# Edits to a nanobody against UPF0102 protein COC03_04570

The target is UPF0102 protein COC03_04570, from Alphaproteobacteria.

Target sequence: MNKATRRQTRKQTRKQAEQRGRRAETFAAWFLRLKGYRILEIRQKTPHGEIDLIAMKGNILAIVEVKRRPTLALAQEALHNADLSRIEEAAYHYQAKHTKWDNKTIRFDAVFAAKGLRIKHVKDAWRGY

Starting nanobody (VHH), numbered sequentially along the chain: EVQLVESGGGLVQPGGSLTLSCAASGFTFSNYIMAWYRQAPGKKRELVAGVDPGGSAFYMDSVKGRFTISRDNAKNSVYLQMNSLRAEDTAVYYCAALGLAGPRPGALYWGQGTLVTVSS

Co-folded model of the target and the binder:
């Protein structure tokens, strides 16, 4: 198998993984809507990086990291390695830019997704690092 | 006009079973996530289960293994099979529809509800 064919195969696999990630974020947004959240942003870019979902319910501005893996345990492990400092910086940047949300309490949540539409929303997933 | 009409509620003893039905009209049924919610006296309405247009279902932990949600796209209907009922399942049950597209995605449409009472 030549090198060009291996590059094309890897590019196809990467494209499929990106599409699955976007589908997981879309499903997480619908799941949160069903739980009464208003979805404000999906894949919000900031100078400090991208936030997967931003949602609001009552006084809470939830900054949501979505992790999809074959099992919920693997998805939860993936959050352990996430860069909370980056997520915090992005969240405060977003709130500062959108002053109508100044009075909302930021909470850092996770949504874990696995095969078979298994999904778990964990409020305050980093406990405020 | 969007209409969701629930039926099948009633009085049942603990450990019993009941099937709720919801007939939908006024929208393209296959473009909607269908869900069941419930509201016990003095409590906020809570999600119970949902099913996407392809028939894939998800459940809240409190009902997983006891309840089964399903839909029949040909009949524009969604169902909730409730088994092993407990007193804590007593509530008004609401059918809901969540649109997947349009200028205001996330708008929920509600039925009028059907009462389920689980009592010894």
């Amino acid at each position: 198998m030549n090198k060009a064919t291996r590059r094309q195969t890897r590019k196809q696999t990467r494209k499929q993984a990106e599409q699955r990630g976007r589908r997981a974020e879309t499903f997480a947004a619908w799941f949160l809507r069903l739980k009464g959240y208003r979805i404000l942003e999906i894949r919000q870019k900031t100078p400090h990086g991208e936030i997967d979902l931003i949602a609001m319910k009552g006084n809470i501005l939830a900054i949501v990291e979505v992790k999809r893996r074959p099992t919920l345990a693997l998805a939860q492990e993936a959050l352990h390695n996430a860069d909370l400092s980056r997520i915090e910086e992005a969240a405060y940047h977003y709130q500062a830019k959108h002053t109508k949300w100044d009075n909302k309490t930021i909470r850092f949540d996770a949504v874990f997704a696995a095969k078979g539409l298994r999904i778990k929303h964990v409020k305050d997933a980093w406990r405020g690092y | 006009e969007v209409q969701l009409v629930e039926s099948g509620g009633g009085l049942v003893q603990p450990g019993g079973s009941l099937t709720l039905s919801c007939a939908a009209s006024g929208f393209t049924f296959s473009n909607y996530i269908m869900a069941w919610y419930r509201q016990a006296p003095g409590k906020k309405r809570e999600l119970v289960a949902g099913v996407d247009p392809g028939g894939s279902a998800f459940y809240m932990d409190s009902v997983k293994g006891r309840f089964t949600i399903s839909r029949d796209n040909a009949k524009n209907s969604v169902y909730l099979q409730m088994n092993s009922l407990r007193a804590e399942d007593t509530a008004v049950y609401y059918c809901a529809a969540l649109g997947l597209a349009g200028p205001r995605p996330g708008a929920l449409y509600w039925g009028q509800g059907t009462l389920v009472t689980v009592s010894s």

The structures and binding effects described here, however plausible, are computed predictions and have not been measured.

1. Suppose the starting binder takes the CDR2 edit D52L. Would that be an upgrade for binding? Yes, a large predicted upgrade, and this variant becomes the parent. The aspartate only grazes target L117, a strand residue, whereas the leucine rests against it. Binder L47 also gains contact with target F31. The likely reason is that a carboxylate is costly to strip of water beside a nonpolar surface, while leucine benefits from being buried there.

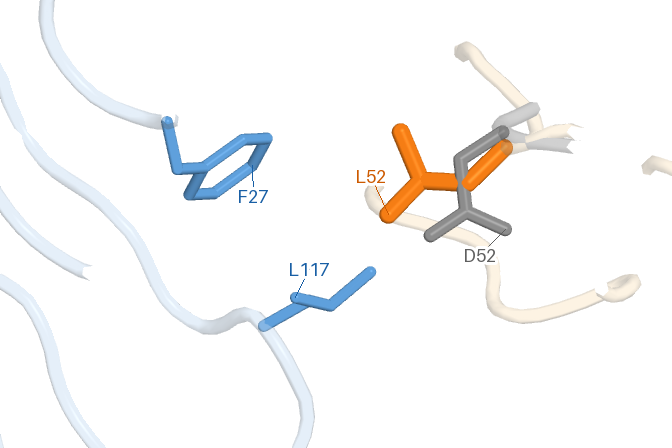
D52L is shown with the old side chain in gray, the new one in orange, and target F27 and L117 in blue. These views use one predicted model apiece and draw its polar contacts as dashes; the text goes by what most predictions agree on, which may be fewer bonds.

2. Does the L98Y variant outperform the parent at binding? No, it is predicted to underperform by a wide margin, so L98 stays. This CDR3 leucine lies against W30, R33 and L34 on a target helix. Tyrosine reaches the same residues, but the surroundings shift: binder I33 gains contact with target L34, binder Y37 loses its packing there, and binder L52 parts from target L117. The larger ring probably fits only at the expense of its neighbors.

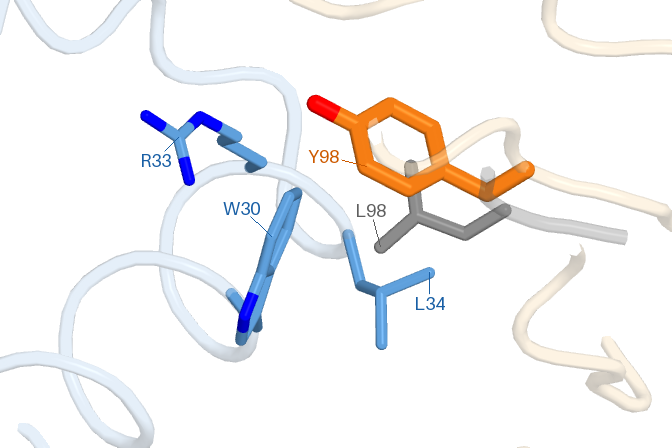
L98Y is shown beside target W30, R33 and L34.

3. Is it true that F58Y would impair recognition of the target? True, predicted recognition is severely impaired, and the parent is kept. In CDR2, F58 nestles among target F27, F31, L34 and L117. The tyrosine variant cannot be placed reliably on the target, so its contacts are unknown. One plausible reading is that this nonpolar patch offers the added hydroxyl neither room nor a hydrogen-bond partner.

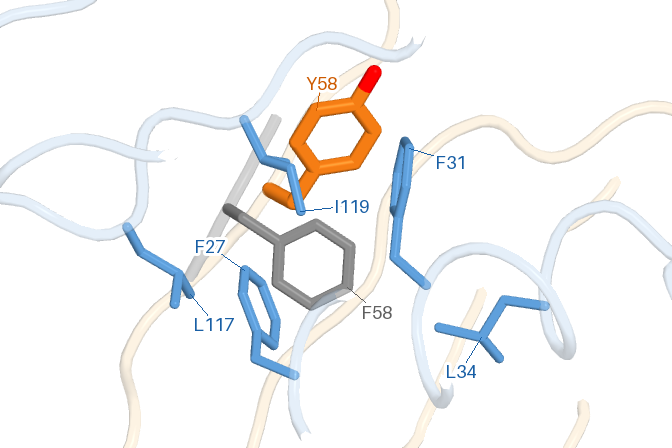
F58Y is shown with target F27, F31, L34, L117 and I119.

4. Does L98S raise binding? It doesn't; it sharply lowers predicted binding and is set aside. Serine keeps the leucine's contact with target W30 but gives up R33 and L34, and a new contact between binder L52 and target F27 does not compensate. Taken with the tyrosine result, this suggests that position 98 needs a nonpolar side chain long enough to span the helix face without crowding it.

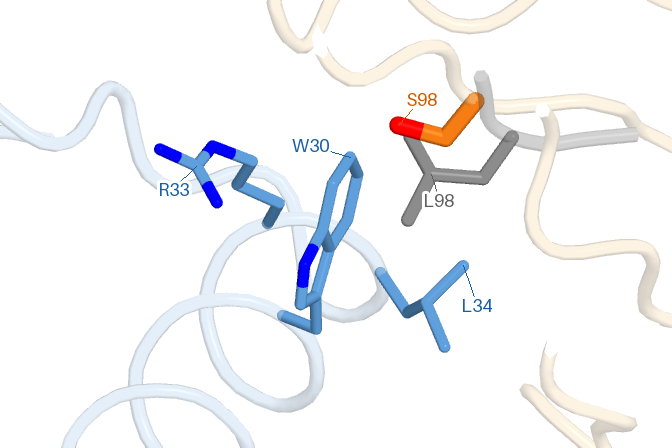
L98S appears alongside target W30, R33 and L34.

5. Is there any binding benefit from G106I? None. It is a major predicted liability, and G106 stays. This CDR3 glycine sits at the edge of contact with target W30 and R33. Modelling gives no dependable bound arrangement for the isoleucine variant, so the cause is uncertain. A bulky, branched side chain may collide with the helix or rule out a backbone turn that glycine allows.

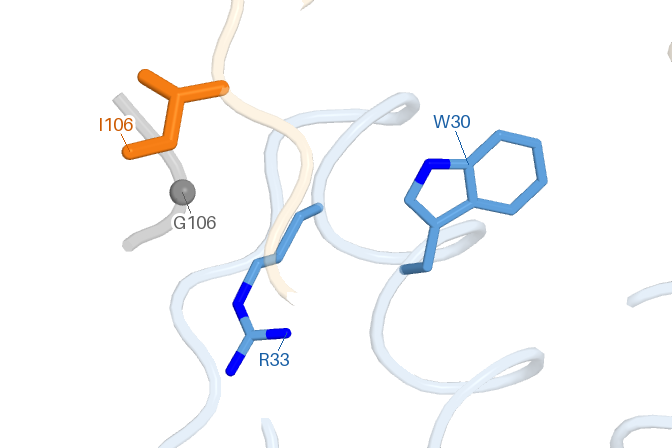
G106I is shown near target W30 and R33.

6. Does G99H reduce how well the binder holds onto the target? No, the predicted hold becomes firmer, and the edit joins D52L in the parent. The CDR3 glycine only brushes target W30, whereas the histidine hydrogen-bonds to target R33 through its backbone. Since the ring does not make that bond, the gain may come from replacing a very flexible residue with one that steadies the loop.

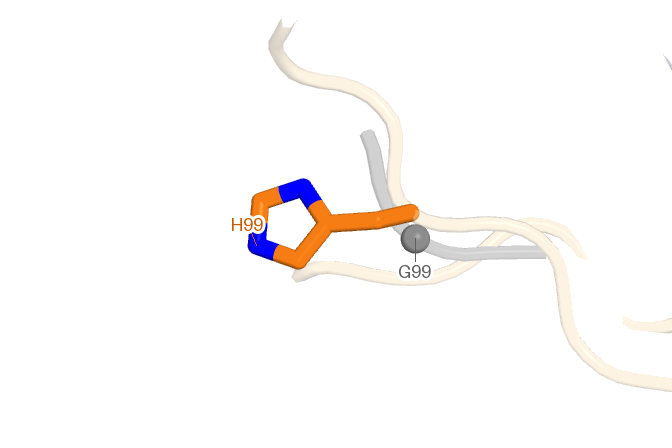
G99H is shown in close-up, with no target residue near enough to be drawn.

7. Suppose the parent takes F58L. Would that be an upgrade for binding? No, it is a steep predicted downgrade, so F58 is retained. Leucine still meets target F27 and F31 but no longer reaches L34 or L117. Binder L52 also loses target L117, and binder L98 loses target W30. New contacts form, from binder I33 to target L34, binder L52 to target F27, and the binder L100 backbone to target R33, but they do not make up the difference. Nonpolar character alone seems insufficient without the breadth of the ring.

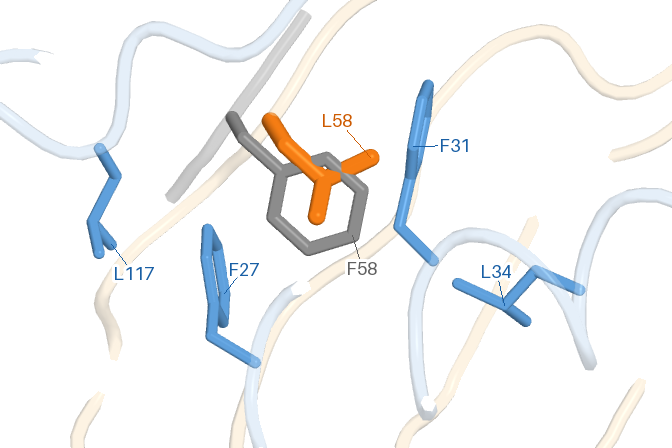
F58L is shown among target F27, F31, L34 and L117.

8. Does the P105D variant outperform the parent at binding? No, they are predicted to perform alike, and the parent stands. The CDR3 proline leans on target R38, while the aspartate makes only a glancing contact with target R33. Binder P103 picks up target A29 and W30, along with a backbone hydrogen bond to target R33, as binder L52 loses W30. The loop appears to trade one set of contacts for another of similar worth.

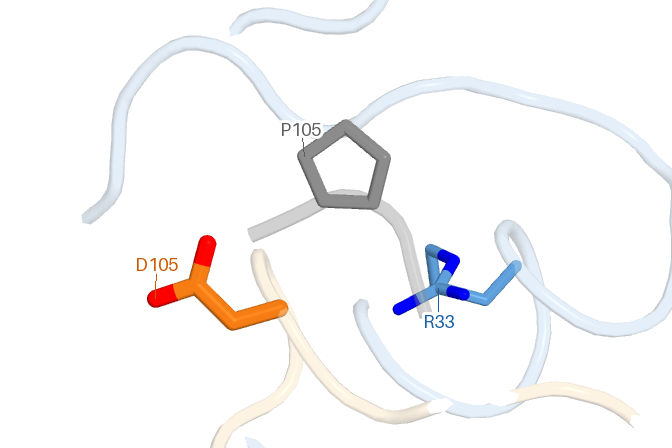
P105D is shown with target R33, the old binder overlaid on the new pose.

9. Is it true that A107P would impair recognition of the target? Not true; recognition is predicted to improve, and the edit is carried forward with D52L+G99H. The alanine has no lasting target contact, and the proline only skims target L34. The larger changes lie elsewhere in CDR3: binder P103 settles against target I39 and forms a backbone-to-backbone hydrogen bond with it, while the backbone of binder R104 bonds to target R33. Proline restricts backbone rotation, so it may favor a loop shape that meets both the strand and the helix.

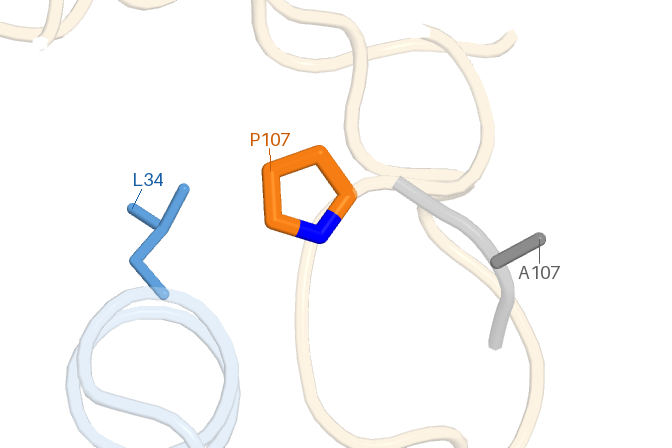
A107P is shown with target L34, the old binder overlaid on the new pose.

10. Does A57L raise binding? It doesn't; it lowers predicted binding, so A57 stays. At this CDR2 position, alanine and leucine both make only marginal contact with target G116 and L117. The added bulk brings no new packing, and the contacts do not explain the decline.

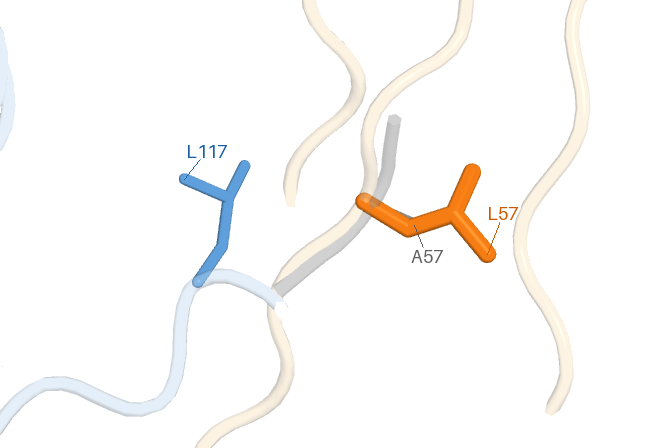
A57L appears beside target L117.

11. Is there any binding benefit from I33L? No benefit and no harm are predicted, and the parent keeps I33. This CDR1 isoleucine lies against target W30, whereas leucine lies against target L34, one helical turn away. The two side chains have the same size and similar chemistry, so one nonpolar contact probably substitutes for the other.

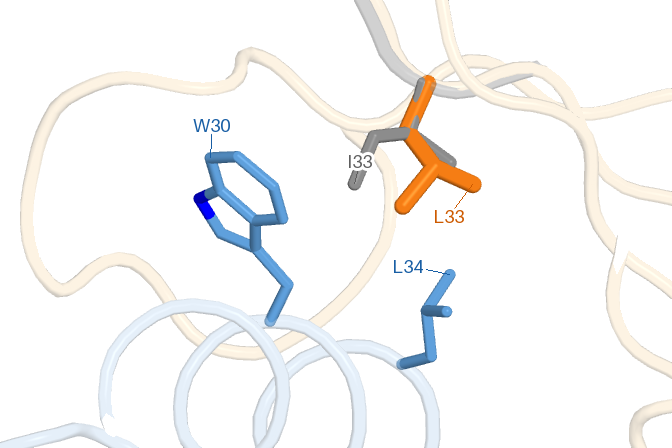
I33L is shown with target W30 and L34.

12. Does L52N reduce how well the binder holds onto the target? Yes, the predicted hold is greatly reduced, and L52 remains. In the parent, this leucine bridges target W30 and L117, but asparagine keeps only W30. Binder F58 also loses target L117 and picks up target I119. Neutral asparagine, like the original aspartate, fares far worse than leucine, which suggests that the position needs nonpolar surface and that removing the charge is not enough.

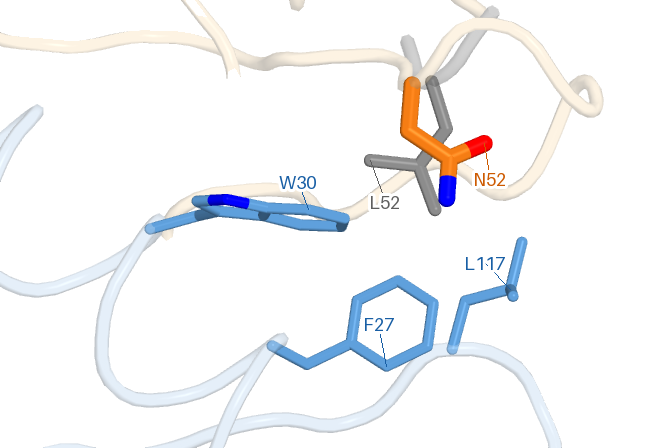
L52N is shown among target F27, W30 and L117.

13. Suppose the parent takes H99P. Would that be an upgrade for binding? No, the prediction is more of a wash, and H99 is kept. Proline preserves the backbone hydrogen bond to target R33. The backbones of binder L100 and A101 gain bonds to that same arginine, while binder L98 loses contact with target W30. That such different side chains do about equally well supports the idea that position 99 acts mainly through backbone shape.

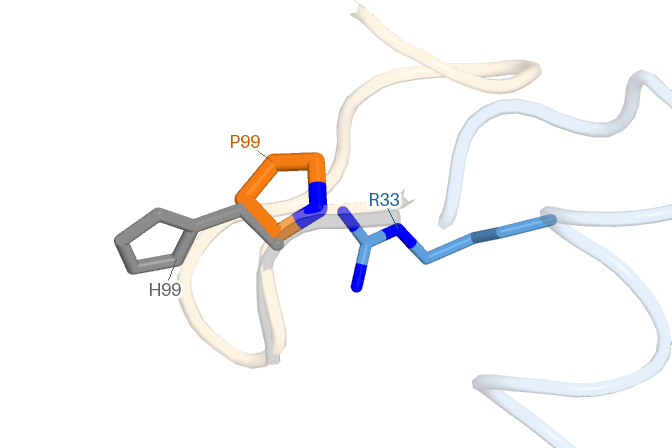
H99P appears next to target R33.

14. Does the F58V variant outperform the parent at binding? No, it is expected to underperform badly, and the parent is unchanged. Valine keeps target F27 and meets I119, but leaves F31, L34 and L117. As with F58L, binder L52 loses target L117 and binder L98 loses target W30. The recurring losses suggest that the phenyl ring both covers its own patch and helps seat the rest of the binder.

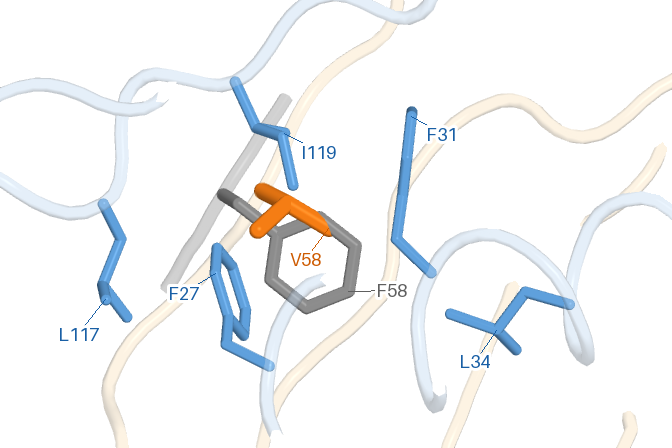
F58V is shown with target F27, F31, L34, L117 and I119.

15. Is it true that I33S would impair recognition of the target? True, modelled recognition is strongly impaired, so I33 stays. Serine still touches target W30 and even hydrogen-bonds to it. However, binder L100 loses its backbone hydrogen bond to that tryptophan, and binder L52 and F58 both lose target L117, with F58 gaining target I119. Since leucine is tolerated here, nonpolar bulk probably supports the surrounding interface in a way the new polar bond cannot.

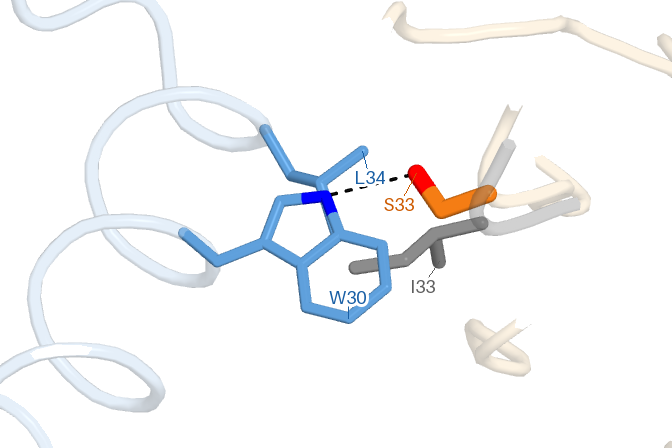
I33S is shown beside target W30 and L34.

16. Does R104G raise binding? It doesn't; predicted binding is flat, and R104 is retained. Arginine and glycine at this CDR3 position both hydrogen-bond to target R33 through the backbone. That bond needs no side chain, which probably explains why losing a long, charged one matters so little.

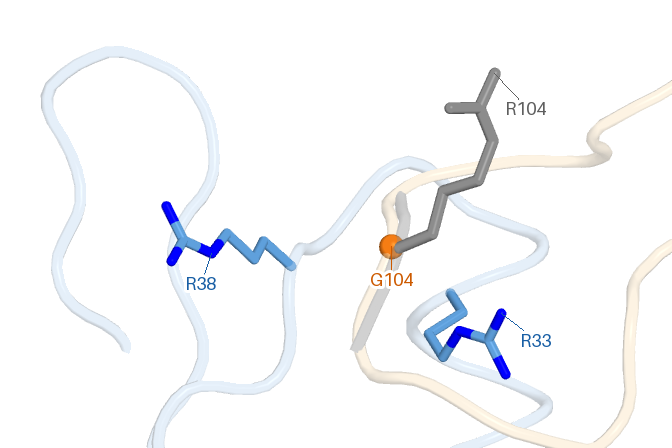
R104G is shown with target R33 and R38.

The best design of the series carries D52L+G99H+A107P. It is predicted to bind far better than the starting nanobody, and its interface is modelled with confidence.

Final sequence: EVQLVESGGGLVQPGGSLTLSCAASGFTFSNYIMAWYRQAPGKKRELVAGVLPGGSAFYMDSVKGRFTISRDNAKNSVYLQMNSLRAEDTAVYYCAALHLAGPRPGPLYWGQGTLVTVSS

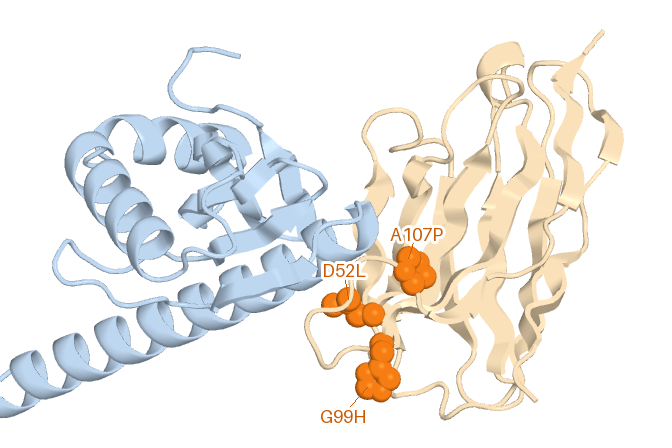
The whole final complex is shown with the target in pale blue, the binder in pale orange, and the side chains that differ from the start as orange spheres.

The predictions favor a binder that covers the target's nonpolar surface, formed by helix residues F27, W30, F31 and L34 and strand residue L117, with closely fitted hydrophobic side chains. Among those tried, that means phenylalanine at binder position 58, leucine at 52 and 98, and isoleucine or leucine at 33. Binder framework residues Y37, L47 and M60 add to this cover, though no variant tests them.

They also favor a CDR3 whose backbone hydrogen-bonds to target W30, R33 and I39. Histidine or proline at binder position 99, glycine at 106 and proline at 107 appear to suit that shape, while 104 and 105 each tolerate the substitution tried. The changes to avoid in the binder are polar residues at 52, serine at 33 or 98, tyrosine at 58 or 98, smaller aliphatic side chains at 58, and added bulk at 57 or 106.